How does a protein grip a helical surface crowded with charge? Our site, on a hemerythrin HHE cation binding domain protein from Myxococcota, mixes glutamates, arginines and other polar side chains with a few nonpolar ones. A binder has to make up for the water it strips from them.

The target's sequence is: MDTIYDALKQDHRELEELMTKLVETEGDSEERAKLFEDFSELLEKHSHAEERAFYSKVLARPETRGKTAHGVKEHCEAAELLDELKETERSSPGWLHKMKKLREDVKHHIDEEENELFPKAKTVLSAEQAQQIGNSFKKEKRVEDAG

We start from this nanobody: DVQLVESGGGLVQAGGSLRVSCAASGRLSKRYIMGWFRQAPGKEREFVAAISWGGGKTYYADSVKGRFTISRDSAKNTVYLQMNSLKPEDTAVYYCAAGHLQFAEYFSSEEFYVYWGQGTQVTVSS

Here is the predicted structure of the unmutated complex.
């Protein structure tokens, strides 16, 4: 099934679905709370596993270094905004505003990965390497604690 | 966004001590590893020391073990590098850097640090 590109894209679609549902919720509903918990967990596990399994391989390569370093900064910025959301009352207007901003940032990040980083990574990683990295990514997600 | 500003550099005699500081603006989280790197004239930038922000675990280059101590002050959002028994070979620009903790096994490789300060000069006279 699964190269690292396939595994990452699968998470990206799930993240996009969760974010879309989240910005359509109202107040501190049970729905918003559950969706936010699911989204937070997936985003954190995805980013952590992606950095350990995939970025670690392509950050050292000149062809992919720049886009990968940019992606790491975007992960850090998203993580900080996510922390702010955890500290903001979910019923406040500010919560929804921040969640919409996070959605924009994550969508931009996903688009850059899929349209710019992945094509470059394919020029420096073999199909076998991409499959091995995909296996490592899934393993890292299963063993990651929160955060 | 994290912005890093080093201070405390200067001229010191061999055998002396100096403490450099790195003040971070913005929010630091338990997910960051903070590092010190240095670059002597005509040489590549090299790893000196690192500390995980949340856990306080420390890492040192072999060339500075026993002489340098990295520490942090969470209240001041500041990382310190205490440099003792300084040698002329320690003369360099010292850079503070921050990276995501997921790269902790790569603590000595500068490419895994994504925020960098402008550097502070340390000169050790013979």

Numbering runs sequentially along each chain, without an antibody scheme. All structures and outcomes here are computed, and none is confirmed by experiment. Each candidate makes its swaps in the working design, the best binder so far.

We begin with p.Tyr32Ser/p.Glu111Arg. Tyr32, in the CDR1 loop, rests on the target's Cys76 and hydrogen-bonds to its Glu80, while Glu111, in CDR3, lies against target Arg65. The candidate scores below the starting design. It cannot be placed reliably, so we can only guess at the cause: a missing ring, or two arginines repelling each other.

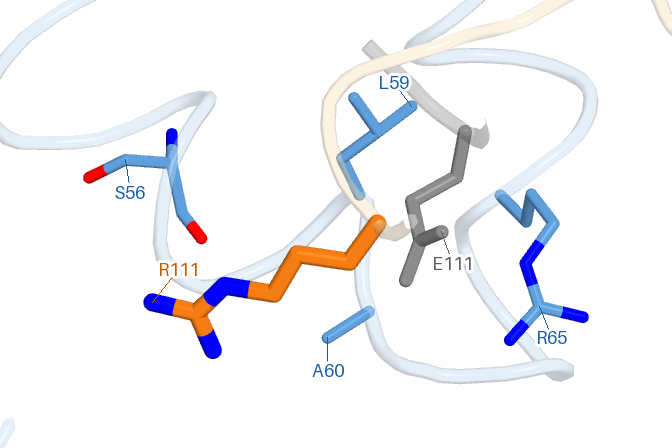
Here is p.Glu111Arg near target Leu59 and Arg65, with the old side chain gray, the new one orange and target residues blue. In every panel, a dashed line is a polar contact in that particular model; a bond that most other predictions lack is treated as absent in the text.

Next is p.Ser29Thr/p.Glu105Arg. Ser29 in CDR1 has no steady partner, and Glu105 in CDR3 forms a salt bridge with target Arg52. By the model, binding becomes less likely. Again the pose is uncertain, though putting a positive charge opposite Arg52 is a plausible cost.

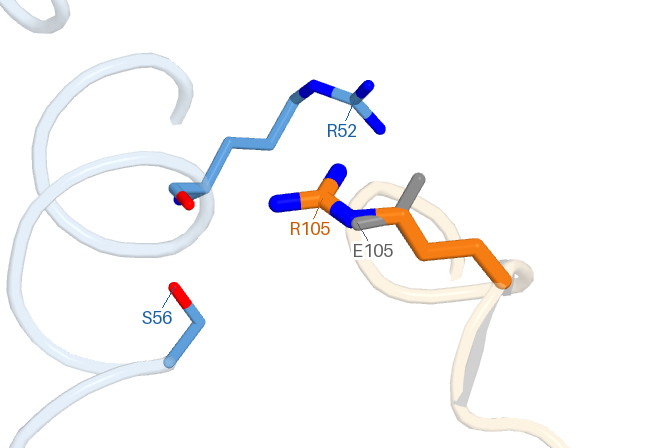
The swap p.Glu105Arg is laid onto the earlier pose, beside target Arg52 and Ser56.

Now take p.Ala104Val/p.Glu105Asp/p.Glu111His, all in CDR3. Ala104 makes no lasting contact, and the glutamates meet target Arg52 and Arg65. This scores far above the start and becomes the working design. His111 still lies against Arg65, while neither Val104 nor Asp105 holds the target. The salt bridge seems dispensable, but the contacts don't explain the gain.

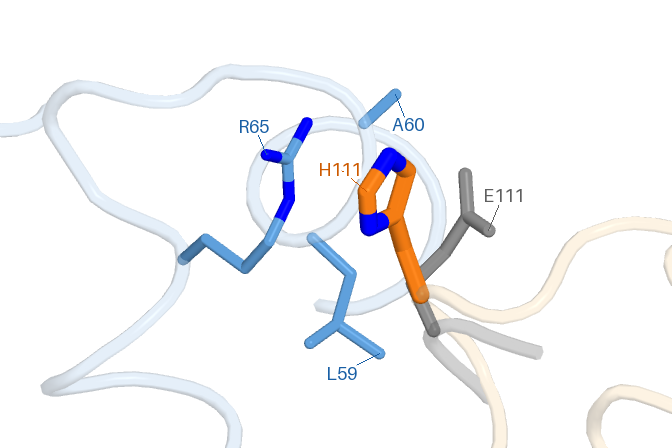
We see p.Glu111His with target Leu59, Ala60 and Arg65.

Consider p.Arg31Lys/p.His100Trp. Arg31 in CDR1 now touches target Ala79 and pairs with Asp83. His100 in CDR3 hydrogen-bonds to target Glu51 and also meets Val72, His75 and Cys76. The model finds this candidate far less likely to bind. The binder shifts, Lys31 only grazes Ala79, and Trp100 settles on target Ala69 and Val72 as binder Val114 leaves Val72 and Lys73. The bulky indole, the lost salt bridge or both may be responsible.

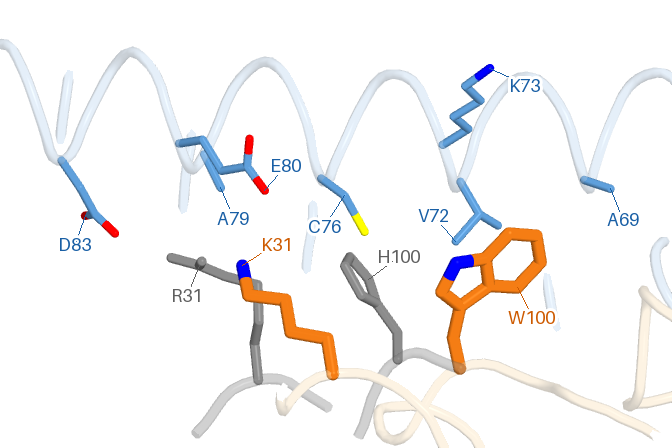
The swaps p.Arg31Lys/p.His100Trp appear with target Ala69, Val72, Ala79 and Asp83.

In p.Gln102Ser/p.Ser109Asn, both positions belong to CDR3. Gln102 hydrogen-bonds to target His48 and lies along Glu51 and Arg52, whereas Ser109 has no regular contact. The pair scores above the working design, and we carry it forward. Ser102 hydrogen-bonds to Glu51 and makes a backbone hydrogen bond with Arg52, while Asn109 stays free. A short hydroxyl side chain may suit that carboxylate, though neither swap is tested alone.

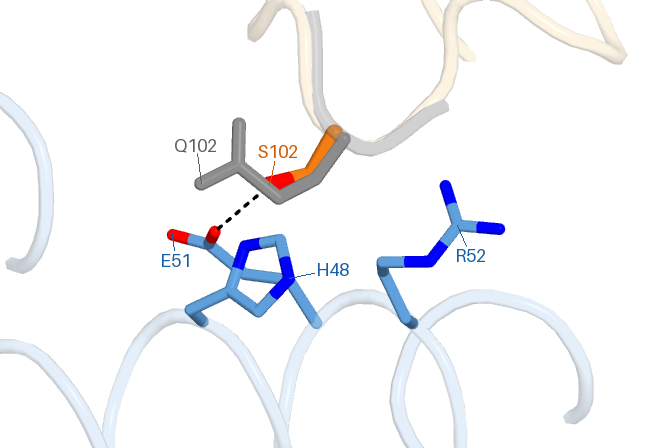
This is p.Gln102Ser among target His48, Glu51 and Arg52.

What about p.Tyr32Leu/p.Tyr106Gly/p.His111Asn? Tyr32 holds target Cys76 and Glu80, Tyr106 in CDR3 covers target Ser56, and His111 meets target Arg65. The candidate scores far below the working design. Leu32 and Gly106 lose touch, Asn111 moves to target Leu59, and in the shifted pose binder Phe103 leaves target Tyr55 and Leu59. Removing three rings together probably takes away surface that seats the binder.

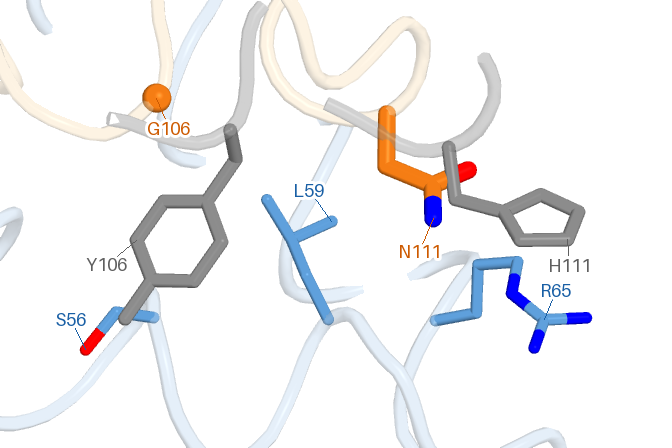
Target Ser56, Leu59 and Arg65 accompany p.Tyr106Gly/p.His111Asn.

We turn to p.His111Thr/p.Val114Tyr. His111 leans on target Arg65. Val114, in CDR3, nestles among target Ala69, Val72 and Lys73, with a backbone hydrogen bond to that lysine. Binding is far less likely, by the model. Thr111 reaches target Ala60 and makes a backbone hydrogen bond with Arg65, but Tyr114 keeps only Val72, and binder Phe112 and Tyr115 lose contacts too. Tyrosine may be too large for valine's place.

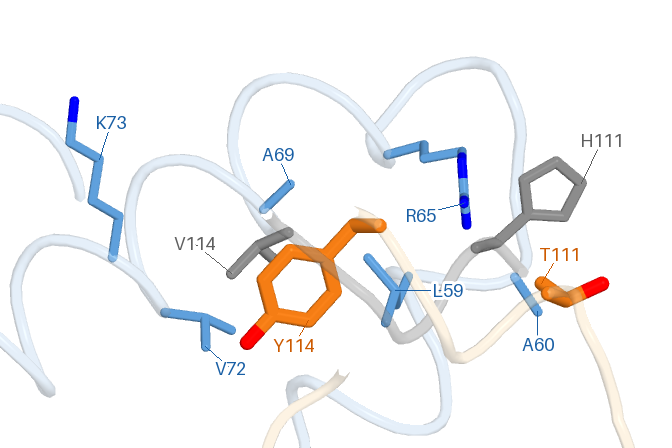
Here p.His111Thr/p.Val114Tyr is drawn with target Ala60, Arg65, Val72 and Lys73.

With p.Arg31Met/p.Tyr115Arg, we replace the partner of target Ala79 and Asp83, along with a CDR3 ring lying against target Lys73. This one scores far below the working design. Met31 finds no steady contact, and Arg115 merely brushes target Lys73, Cys76 and Glu77. Methionine cannot form a salt bridge, and arginine may sit poorly beside a lysine.

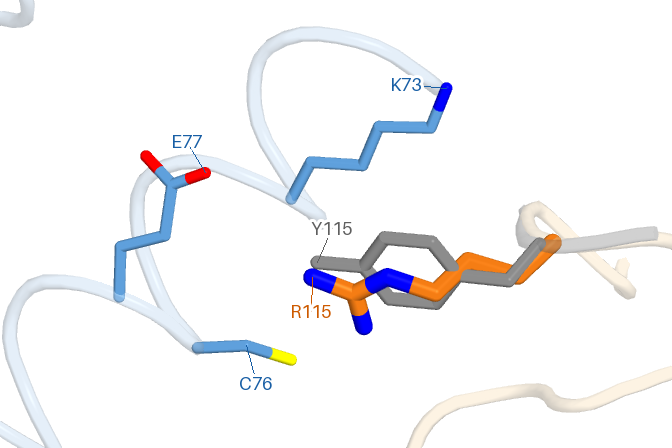
The swap p.Tyr115Arg is shown with target Lys73, Cys76 and Glu77.

Then comes p.Arg27Leu/p.Phe112Ile. Arg27 in CDR1 skims target Glu80 and Glu87, and Phe112 in CDR3 presses on target Ser56 and Leu59. The model makes this candidate much less likely to bind. Leu27 hardly reaches Glu80, and Ile112 only grazes Leu59. Isoleucine probably lacks the ring's reach, and losing a positive charge near the acids may add to the cost.

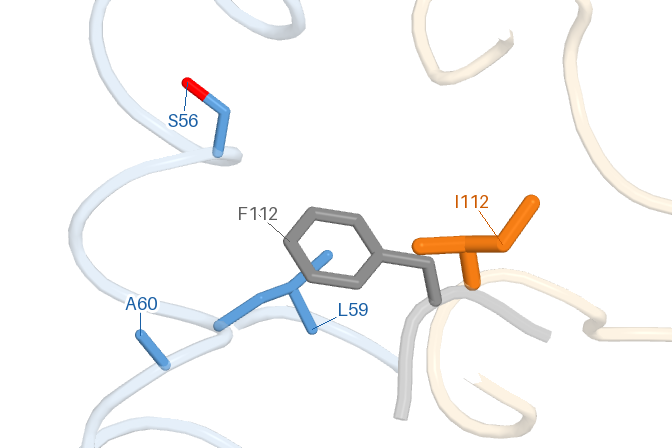
We see p.Phe112Ile beside target Ser56, Leu59 and Ala60.

Another candidate is p.Phe103Thr/p.Tyr115Phe. Phe103 in CDR3 spreads across target Glu51, Tyr55, Ser56, Leu59 and Val72, while Tyr115 meets target Lys73. It scores far below the working design. The pose moves, with Thr103 just reaching Glu51 and Phe115 holding nothing steadily. Small, polar threonine presumably cannot cover that largely nonpolar patch, although the missing tyrosine hydroxyl could also matter.

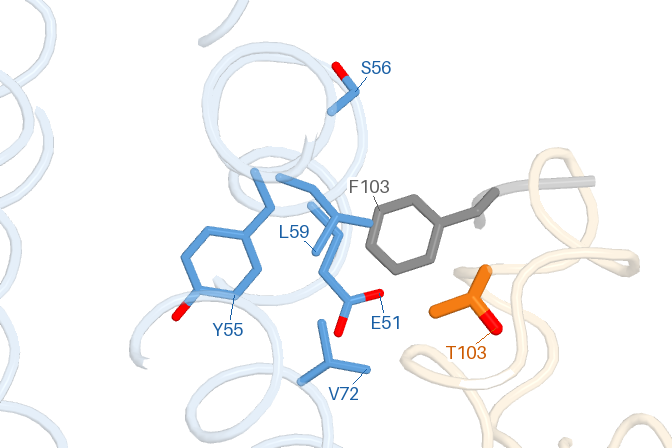
Target Glu51, Tyr55, Leu59 and Val72 frame p.Phe103Thr.

Now consider p.Arg31Lys/p.Tyr32Ile/p.Tyr106Leu. On the target, Arg31 engages Ala79 and Asp83, Tyr32 meets Cys76 and Glu80, and Tyr106 covers Ser56. By the model, this trio is far less likely to bind. In a shifted pose, Lys31 pairs with target Glu44 but approaches the positive Lys86. Ile32 disengages, Leu106 scarcely reaches Ser56, and binder His100 loses target Glu51. Aliphatic side chains seem poor substitutes for these tyrosines, though the lysine may share the blame.

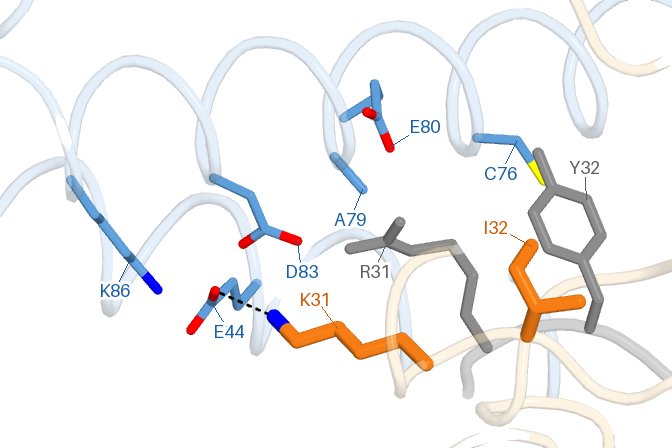
The swaps p.Arg31Lys/p.Tyr32Ile appear with target Glu44, Cys76, Glu80, Asp83 and Lys86.

In p.His100Ser/p.Leu101Ala, two CDR3 neighbors change. His100 now rests against target Glu51 and hydrogen-bonds to it, and Leu101 has no stable contact. The candidate scores above the working design and replaces it. Ser100 keeps the hydrogen bond, and Ala101 stays off the target. Making the same bond with less bulk may help, but we cannot separate the two swaps.

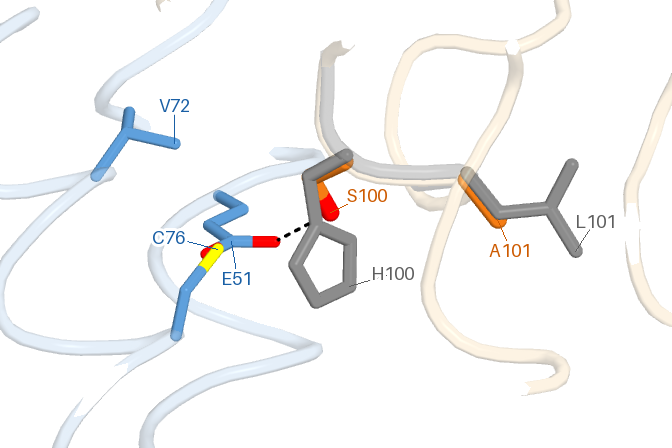
Here is p.His100Ser/p.Leu101Ala with target Glu51, Val72 and Cys76.

Next we have p.Ile33Leu/p.His111Tyr. Ile33 in CDR1 lacks a steady partner, while His111 lies on target Arg65 and now hydrogen-bonds to it. This scores about level with the working design, which stays. Leu33 remains unengaged, and Tyr111 lies on Arg65 without the hydrogen bond, suggesting that either flat ring can serve.

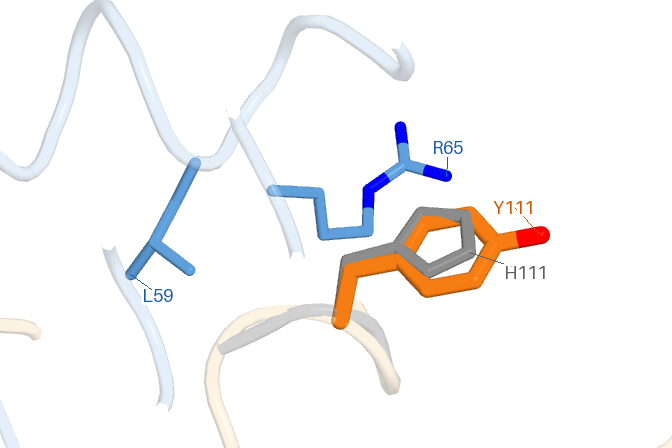
Target Leu59 and Arg65 are drawn around p.His111Tyr.

The candidate p.Ser108Asp/p.Asn109Asp alters two CDR3 residues with no lasting hold on the target. It is about as likely to bind, by the model, and is not kept. Neither aspartate finds a partner, so the added charges probably face solvent.

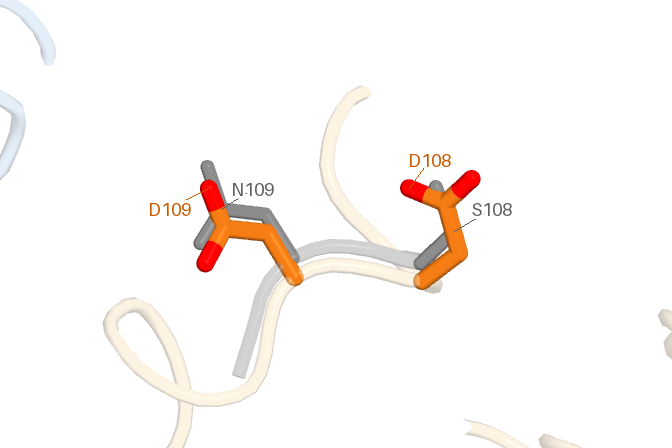
We see p.Ser108Asp/p.Asn109Asp, with no target residue close enough to draw.

Take p.Arg27Lys/p.Phe103Ile. Arg27 now forms a salt bridge with target Glu87, and Phe103 covers target Glu51, Tyr55, Leu59 and Val72. The pair scores below the working design. Lys27 only brushes target Glu80, and Ile103 retains just Glu51. Being nonpolar is apparently not enough at position 103, though the broken salt bridge may contribute.

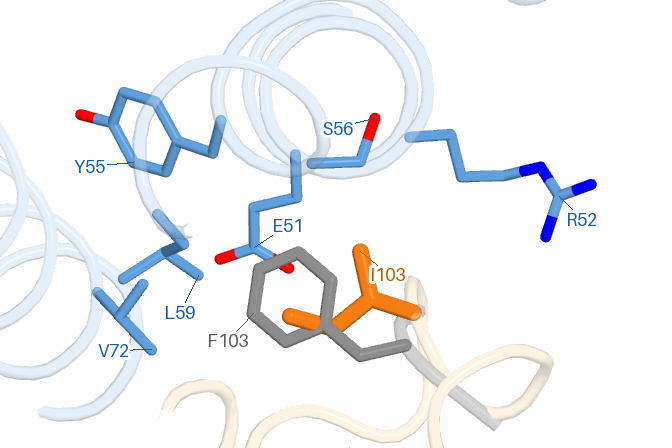
The swap p.Phe103Ile sits among target Glu51, Tyr55, Leu59 and Val72.

The best design overall therefore carries p.His100Ser/p.Leu101Ala/p.Gln102Ser/p.Ala104Val/p.Glu105Asp/p.Ser109Asn/p.Glu111His. It scores far above the start, and its interface is predicted with confidence.

Its sequence is: DVQLVESGGGLVQAGGSLRVSCAASGRLSKRYIMGWFRQAPGKEREFVAAISWGGGKTYYADSVKGRFTISRDSAKNTVYLQMNSLKPEDTAVYYCAAGSASFVDYFSNEHFYVYWGQGTQVTVSS

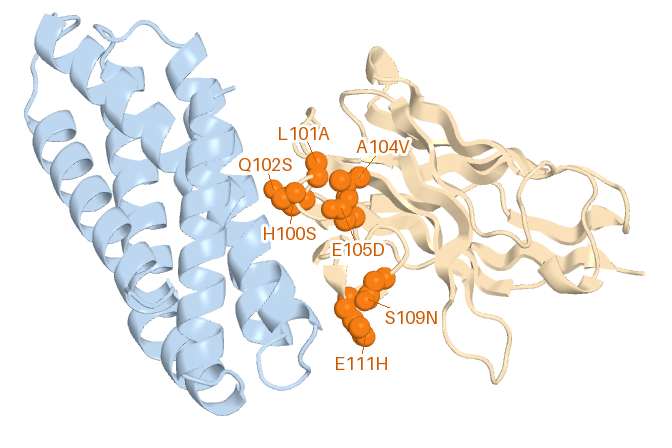
The whole complex shows the target pale blue and the binder pale orange, with side chains that differ from the start as orange spheres.

So what does this target want? The predictions favor aromatic rings over its less charged patch: binder Phe103 on target Tyr55, Leu59 and Val72, with binder Tyr106 and Phe112 around target Ser56. They favor small hydrogen-bonding side chains at binder positions 100 and 102 facing target Glu51, histidine or tyrosine at 111 against target Arg65, and a compact Val114 with Tyr115 beside target Lys73. In CDR1, they favor keeping Arg27, Arg31 and Tyr32 for the target's Glu87, Asp83 and Glu80, respectively.

Because the swaps come in groups, each preference is an inference. With that caution, the predictions argue against trimming the rings at binder positions 32, 103, 106, 111 and 112, adding bulk at 100 or 114, or setting a positive charge against the target's arginines and lysines.